# Shaping a minibinder for Leptospira TsaE

The target is TsaE from Leptospira, a protein involved in making the tRNA modification threonylcarbamoyladenosine.

Target sequence: MEPVFRNLKSEELDKPAEFLASIIRASLDRNLRPVFLFTGLMGAGKTTFTSRLVKKISPNANVNSPTYTLYNEYPIPQNEEKFYHFDLHRLKSSRDLEDLGFDEIWGKTGISIIEWWQVAREDLEILPLKIEAEFRFVSEEEREITFKSSDIFSIPDLGELWKESERLLL

The site on the target is mostly helical and acidic, with Glu98, Asp99, Asp103, Glu104, Glu122 and Asp123. It also includes polar Ser94, positive Arg95 and Lys108, and hydrophobic Val119 and Ile126.

The starting binder has 82 residues: SAREQAERAEAASQRARQLLRLVRDDPSYIPELEEVIRRFVAAGGPPDQTKQLIVRVKRRKREQPGHAAEYQRIIDRLEGHL

In silico complex, binder last:
């Protein structure tokens, strides 16, 4: 169950964004706090996709790169929750995560989208609901996005939604 | 009571996190960390907090190889609690 959205130009991100947005909406309705783990090289489209995804839930959000701020917050109108968009590539070690208090956010409040998450693998792998997105650069005008989660099928309603969204949007 | 046990588990968890910061600079706090972890387990500390404590103790073990055996005892207790 690893859907691949191929041949994506920047204006064609709506379907993969809706795929994740439907999961986010259902998770919030169920009081679940998924984390989204984005992998891909600089320029592979992670921030552009994040902007499209956040705007599907929070239409008035102005999404900026969190490279220098470590993370940015965007309100979710439905329930006083927030999107947190993290970029961890500047962290020197996983020890810094304890000092920054990110373990009080991840899996506990809001919806977290985390770029360069591998430095925090040990902190993240213990969370109950993780969705991975792999961004691959194909050409100047084309990207691919692969989604995967080992956790989502342990949550019956979300596993069914994942399959339904895959069917509707691929 | 179940409420009292949950309060004890939470208090022990908070103290353990404080001690995990203190051992970074002073390993003489490791015996107190081990005792507080024992209290957390005895109070029925919940699985999510147990897993987070394991991550942090494993990190201290890697940072302080001269104390690895002490940290491994704590890890074993937490893992046996899951």
């Amino acid at each position: 169950m690893e859907p691949v959205f191929r041949n994506l130009k920047s204006e064609e991100l709506d379907k993969p964004a809706e795929f994740l947005a439907s999961i986010i909406r259902a998770s919030l309705d169920r009081n679940l706090r998924p984390v989204f783990l984005f992998t891909g090289l600089m320029g592979a489209g992670k921030t552009t996709f994040t902007s499209r995804l956040v705007k599907k839930i929070s239409p008035n959000a102005n999404v900026n790169s969190p490279t220098y701020t470590l993370y940015n917050e965007y309100p979710i109108p439905q329930n006083e929750e927030k999107f947190y968009h993290f970029d961890l590539h500047r962290l020197k070690s996983s020890r810094d995560l304890e000092d920054l208090g990110f373990d009080e956010i991840w899996g506990k409040t809001g919806i977290s989208i985390i770029e360069w998450w591998q430095v925090a693998r040990e902190d993240l792998e213990i969370l109950p609901l993780k969705i991975e997105a792999e961004f691959r650069f194909v050409s100047e005008e084309e990207r691919e996005i692969t989604f995967k989660s080992s956790d989502i099928f342990s949550i019956p309603d979300l596993g069914e939604l994942w399959k339904e969204s895959e069917r509707l949007l691929l | 009571s179940a409420r009292e046990q949950a309060e004890r588990a939470e208090a022990a968890s908070q103290r353990a996190r404080q001690l995990l910061r203190l051992v970074r600079d002073d390993p003489s706090y490791i015996p107190e960390l081990e005792e507080v972890i024992r209290r957390f387990v005895a109070a029925g500390g919940p699985p999510d907090q147990t897993k987070q404590l394991i991550v942090r103790v494993k990190r201290r073990k890697r940072e302080q190889p001269g104390h690895a055996a002490e940290y491994q005892r704590i890890i074993d207790r937490l893992e046996g609690h899951l």

It meets the target mainly through helix 3, with help from helix 1. Each variant makes one change to the baseline, the best design so far. All structures and effects on binding are computed rather than measured, so they may be mistaken.

## 1. R56V

Q: I need a binder at least as good as the baseline. Does R56V clear that bar?

A: No, it is predicted to fall far short. On binder helix 3, Arg56 rests against target Glu98 and forms a salt bridge with target Asp103. Valine is short and uncharged, so it may reach neither, but the variant has no reliable modelled placement to confirm this.

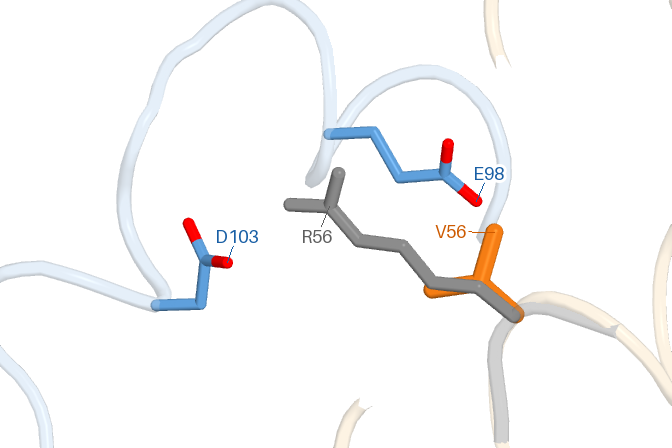
R56V laid onto the baseline pose, with the old side chain gray, the new one orange, and target Glu98 and Asp103 blue. These views use one predicted model apiece and draw its polar contacts as dashes; some don't hold up in repeat predictions, and the text doesn't count them.

## 2. Q52E

Q: Does Q52E favour binding or disfavour it?

A: It disfavours predicted binding. Gln52, on binder helix 3, lies against target Ile126. Glutamate keeps that contact and pairs with target Lys108, while binder Val55 loses touch with target Asp123. Adding negative charge near an acidic surface may cost more than the new salt bridge returns.

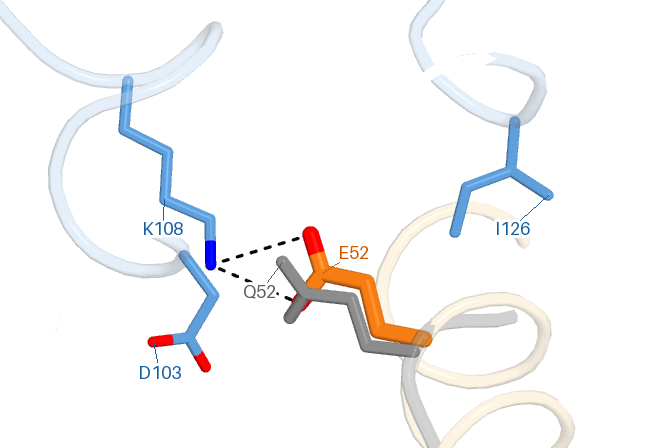
Q52E with target Asp103, Lys108 and Ile126.

## 3. R56I

Q: Is the R56I variant a stronger binder than the baseline?

A: No, it is predicted to be about equivalent. Isoleucine gives up the bridge to target Asp103 and only grazes target Glu98, which gains a bridge to binder Arg24. That may compensate, though the contacts do not clearly explain why isoleucine fares so much better than valine. The baseline keeps Arg56.

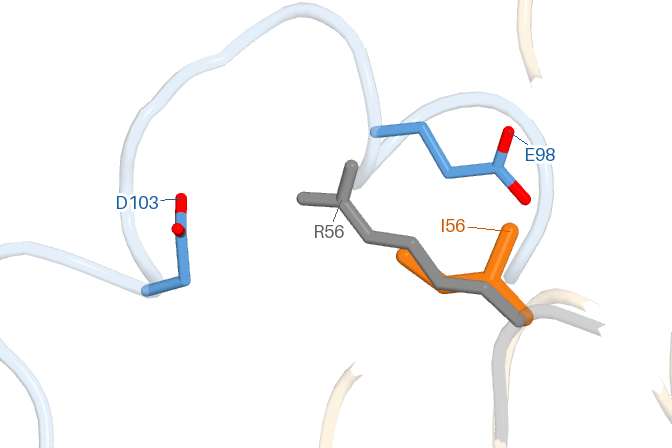
R56I with target Glu98 and Asp103.

## 4. R62M

Q: How does R62M look for binding?

A: Poor; predicted binding deteriorates. Arg62, on binder helix 3, pairs with target Glu122, whereas methionine finds no lasting partner. Binder Arg59 picks up a bridge to that glutamate, apparently without making up the loss.

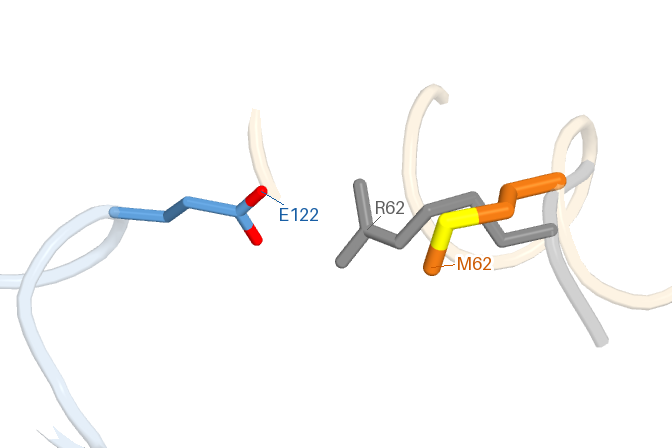
R62M with target Glu122.

## 5. R56K

Q: Is R56K something I'd regret ordering, binding-wise?

A: Not really; computed binding is about unchanged. Lysine preserves the positive charge and the bridge to target Asp103, but not the packing against target Glu98. Binder Arg59 also gains a bridge to target Glu122. Lysine seems an adequate substitute, but is not carried forward.

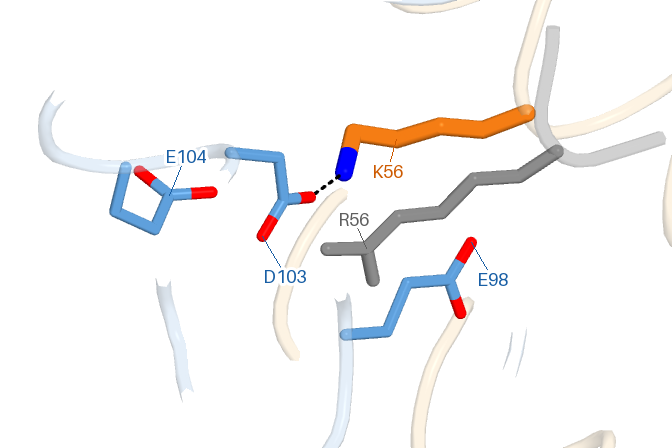
R56K with target Glu98, Asp103 and Glu104.

## 6. Q14R

Q: Does the Q14R variant bind the target less well than the baseline?

A: No, it is expected to bind about as well. At position 14 of binder helix 1, neither glutamine nor arginine holds a target contact, though binder Arg59 again bridges to target Glu122. Extra positive charge seems to offer little without a partner in reach, and the baseline stays.

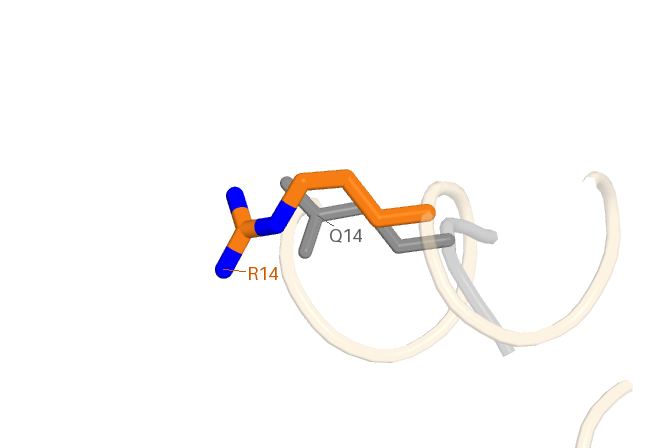
Q14R, with no target residue close enough to be drawn.

## 7. Q49R

Q: I need to at least match the baseline. Does Q49R manage that?

A: Yes, and it is predicted to surpass it. Gln49, on binder helix 3, has no steady partner, but arginine reaches target Glu104. This bridge appears to outweigh the like charge of nearby target Lys108. Elsewhere, binder Arg59 gains target Glu122 and binder Val55 loses target Asp123. Q49R joins the baseline.

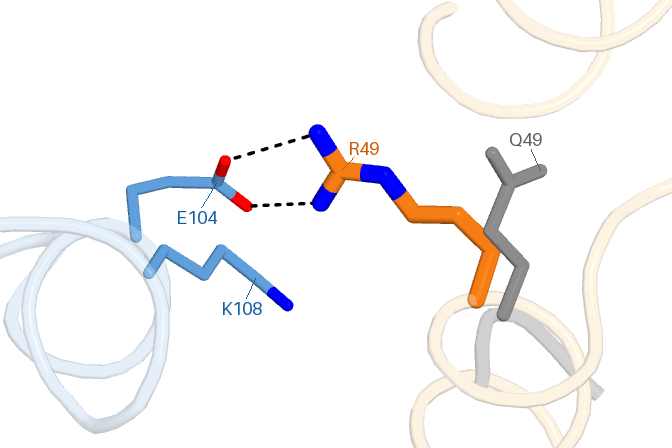
Q49R with target Glu104 and Lys108.

## 8. R56L

Q: Does R56L favour binding or disfavour it?

A: Neither, the prediction suggests. Leucine keeps the packing against target Glu98 and drops the bridge to target Asp103, the reverse of lysine. Binder position 56 thus seems to tolerate losing its charge if the side chain is larger than valine. The baseline retains arginine.

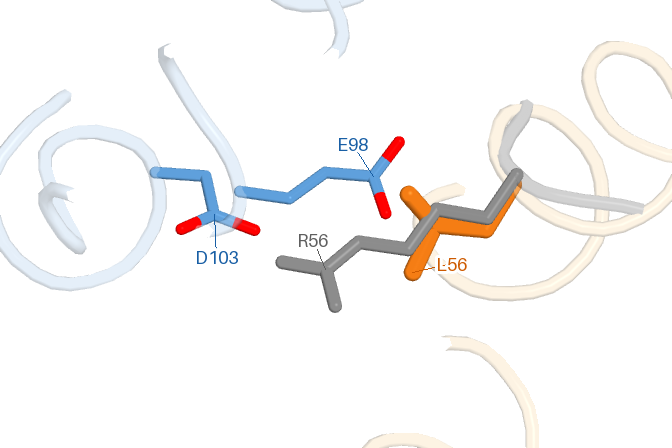
R56L with target Glu98 and Asp103.

## 9. R59N

Q: Is the R59N variant a stronger binder than the baseline?

A: No, it is predicted to be far weaker. From binder helix 3, Arg59 hydrogen-bonds to target Ser94 and bridges to target Glu98, Glu122 and Asp123. With asparagine, the binder cannot be placed with confidence. A short, neutral side chain probably cannot tie those acids together.

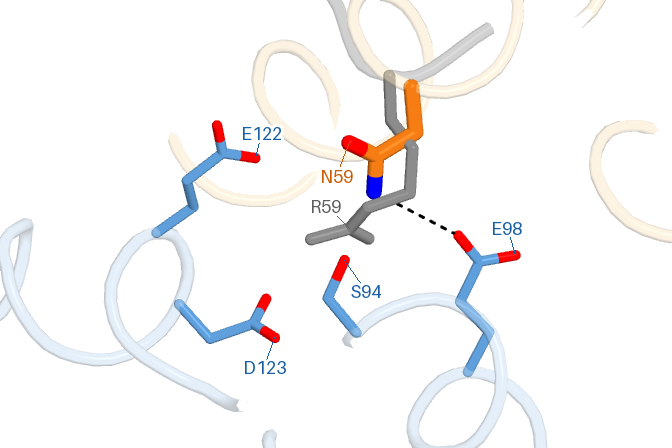
R59N with target Ser94, Glu98, Glu122 and Asp123.

## 10. R49E

Q: How does R49E look for binding?

A: Poor; modelled binding weakens. Reversing the charge at binder position 49 trades the bridge to target Glu104 for one to target Lys108, while binder Arg59 adds packing against target Glu98. As with Q52E, pairing with this lysine seems a bad bargain amid so many acids.

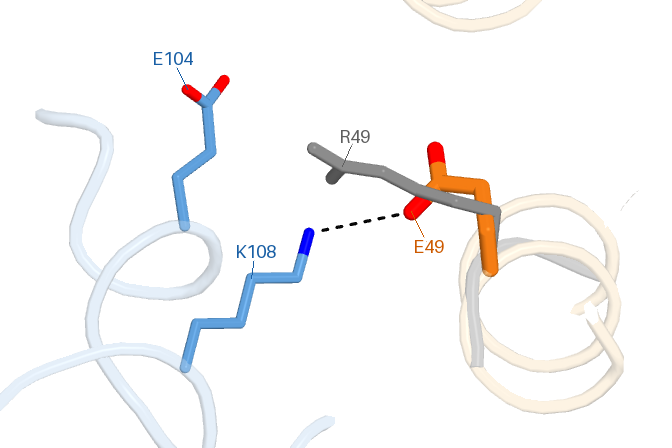
R49E with target Glu104 and Lys108.

## 11. E63R

Q: Is E63R something I'd regret ordering?

A: Probably; predicted binding gets much worse. Glu63, on binder helix 3, only brushes target Arg95, whereas arginine presses against it. Binder Arg24 loses its packing there, and target Glu98 loses both its packing with binder Arg56 and its bridge to binder Arg59. Crowding positive charges together may unsettle these neighbours.

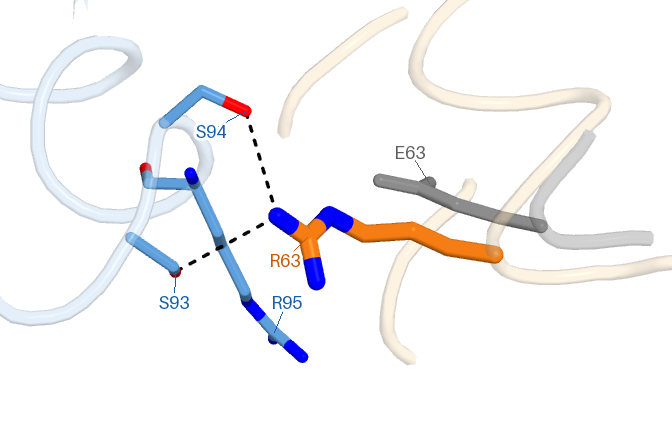
E63R with target Ser93, Ser94 and Arg95.

## 12. V55K

Q: Does the V55K variant bind less well than the baseline?

A: Yes, far less well in the prediction. Val55, on binder helix 3, nestles against target Glu122 and Ile126. Lysine yields no dependable bound structure, so the cause is uncertain, but a long, charged side chain may not fit where a compact hydrophobic one sits.

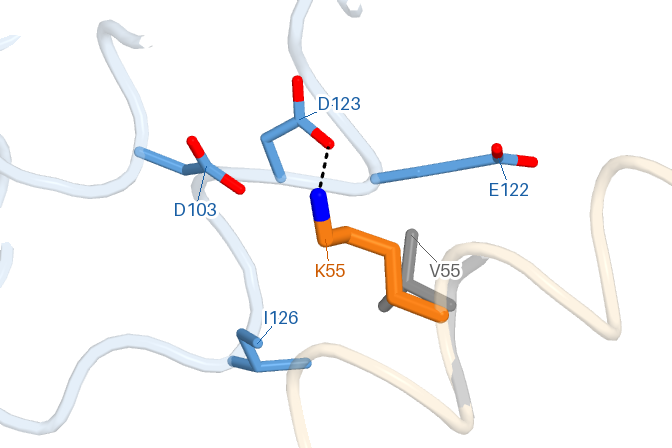
V55K with target Asp103, Glu122, Asp123 and Ile126.

## 13. E63L

Q: I want nothing weaker than the baseline. Does E63L clear that bar?

A: Yes, it roughly matches it in computed binding. Leucine, like glutamate, only skims target Arg95. Binder Arg17, Arg24 and Val55 gain contacts with target Asp103, Glu98 and Asp123 respectively, while binder Arg56 slips off target Glu98. This suggests that E63R suffers from adding arginine more than from removing glutamate. The baseline keeps Glu63.

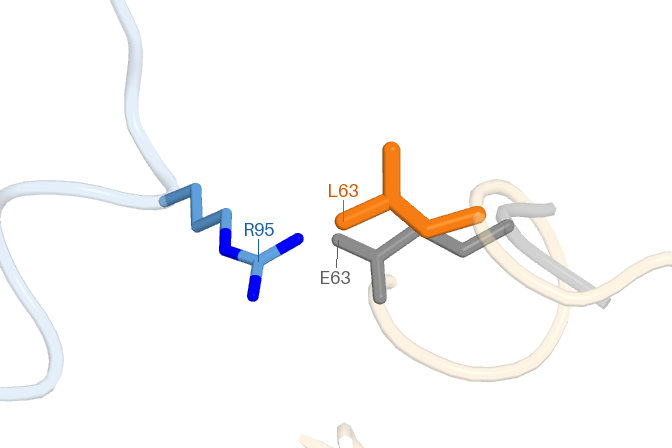
E63L with target Arg95.

## 14. R17S

Q: Does R17S favour binding or disfavour it?

A: It is predicted to disfavour it. In the current baseline, Arg17 on binder helix 1 forms a salt bridge with target Glu104. Serine makes no persistent contact, presumably lacking both the reach and the charge.

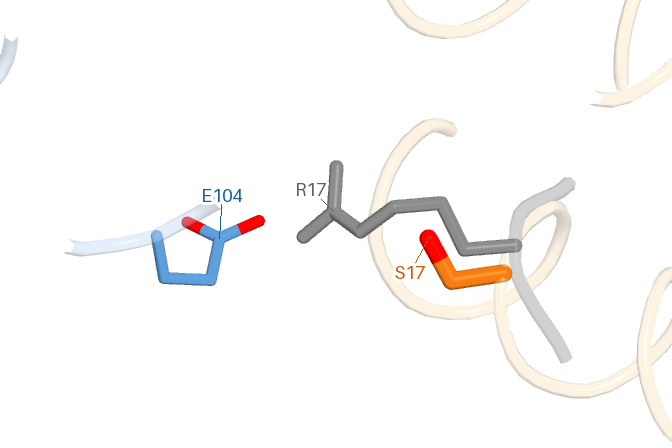
R17S with target Glu104.

## 15. R24W

Q: Is the R24W variant a stronger binder than the baseline?

A: Yes, it is predicted to be stronger. Arg24, on binder helix 1, bridges to target Asp99 but lies against the like-charged target Arg95. Tryptophan gives up the bridge and keeps the packing, plausibly replacing repulsion with an aromatic surface that suits arginine. Binder Arg17 and Gln52 also gain contacts with target Asp103. R24W is kept.

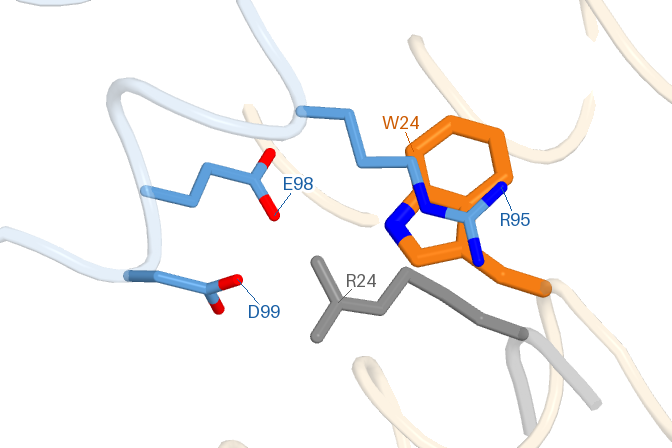
R24W with target Arg95, Glu98 and Asp99.

## What this target wants from a binder

The best design is Q49R+R24W, predicted to bind far better than the start: SAREQAERAEAASQRARQLLRLVWDDPSYIPELEEVIRRFVAAGGPPDRTKQLIVRVKRRKREQPGHAAEYQRIIDRLEGHL

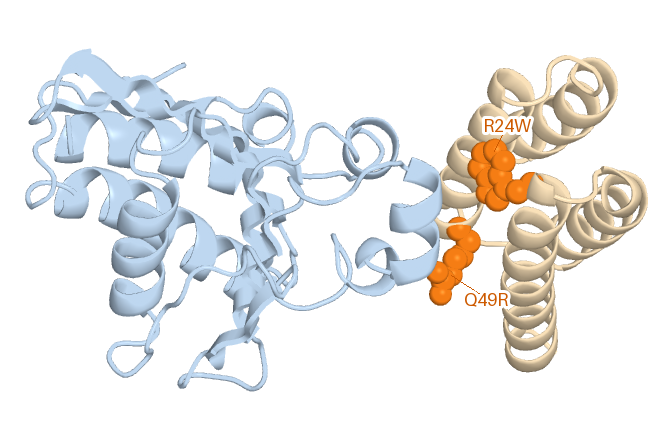
The final complex, with the target pale blue, the binder pale orange, and the Q49R+R24W side chains as orange spheres.

The predictions favour long, positive binder side chains placed within reach of the target's acids. Binder Arg59 is central, joining target Ser94, Glu98, Glu122 and Asp123. Binder Arg17 and Arg49 share target Glu104, and binder Arg62 pairs with target Glu122. Binder Arg60 also bridges to target Glu98, though no variant tests it.

Elsewhere on the binder, they favour compact, hydrophobic Val55 against target Ile126 and aromatic Trp24 against target Arg95. Binder position 56 accepts arginine, lysine, leucine or isoleucine, and position 63 accepts glutamate or leucine.

The predictions argue against valine at binder position 56, lysine at 55, arginine at 63, and losing the arginines at 17, 59 or 62. They also disfavour glutamate at binder positions 49 and 52, even though each forms a salt bridge with target Lys108.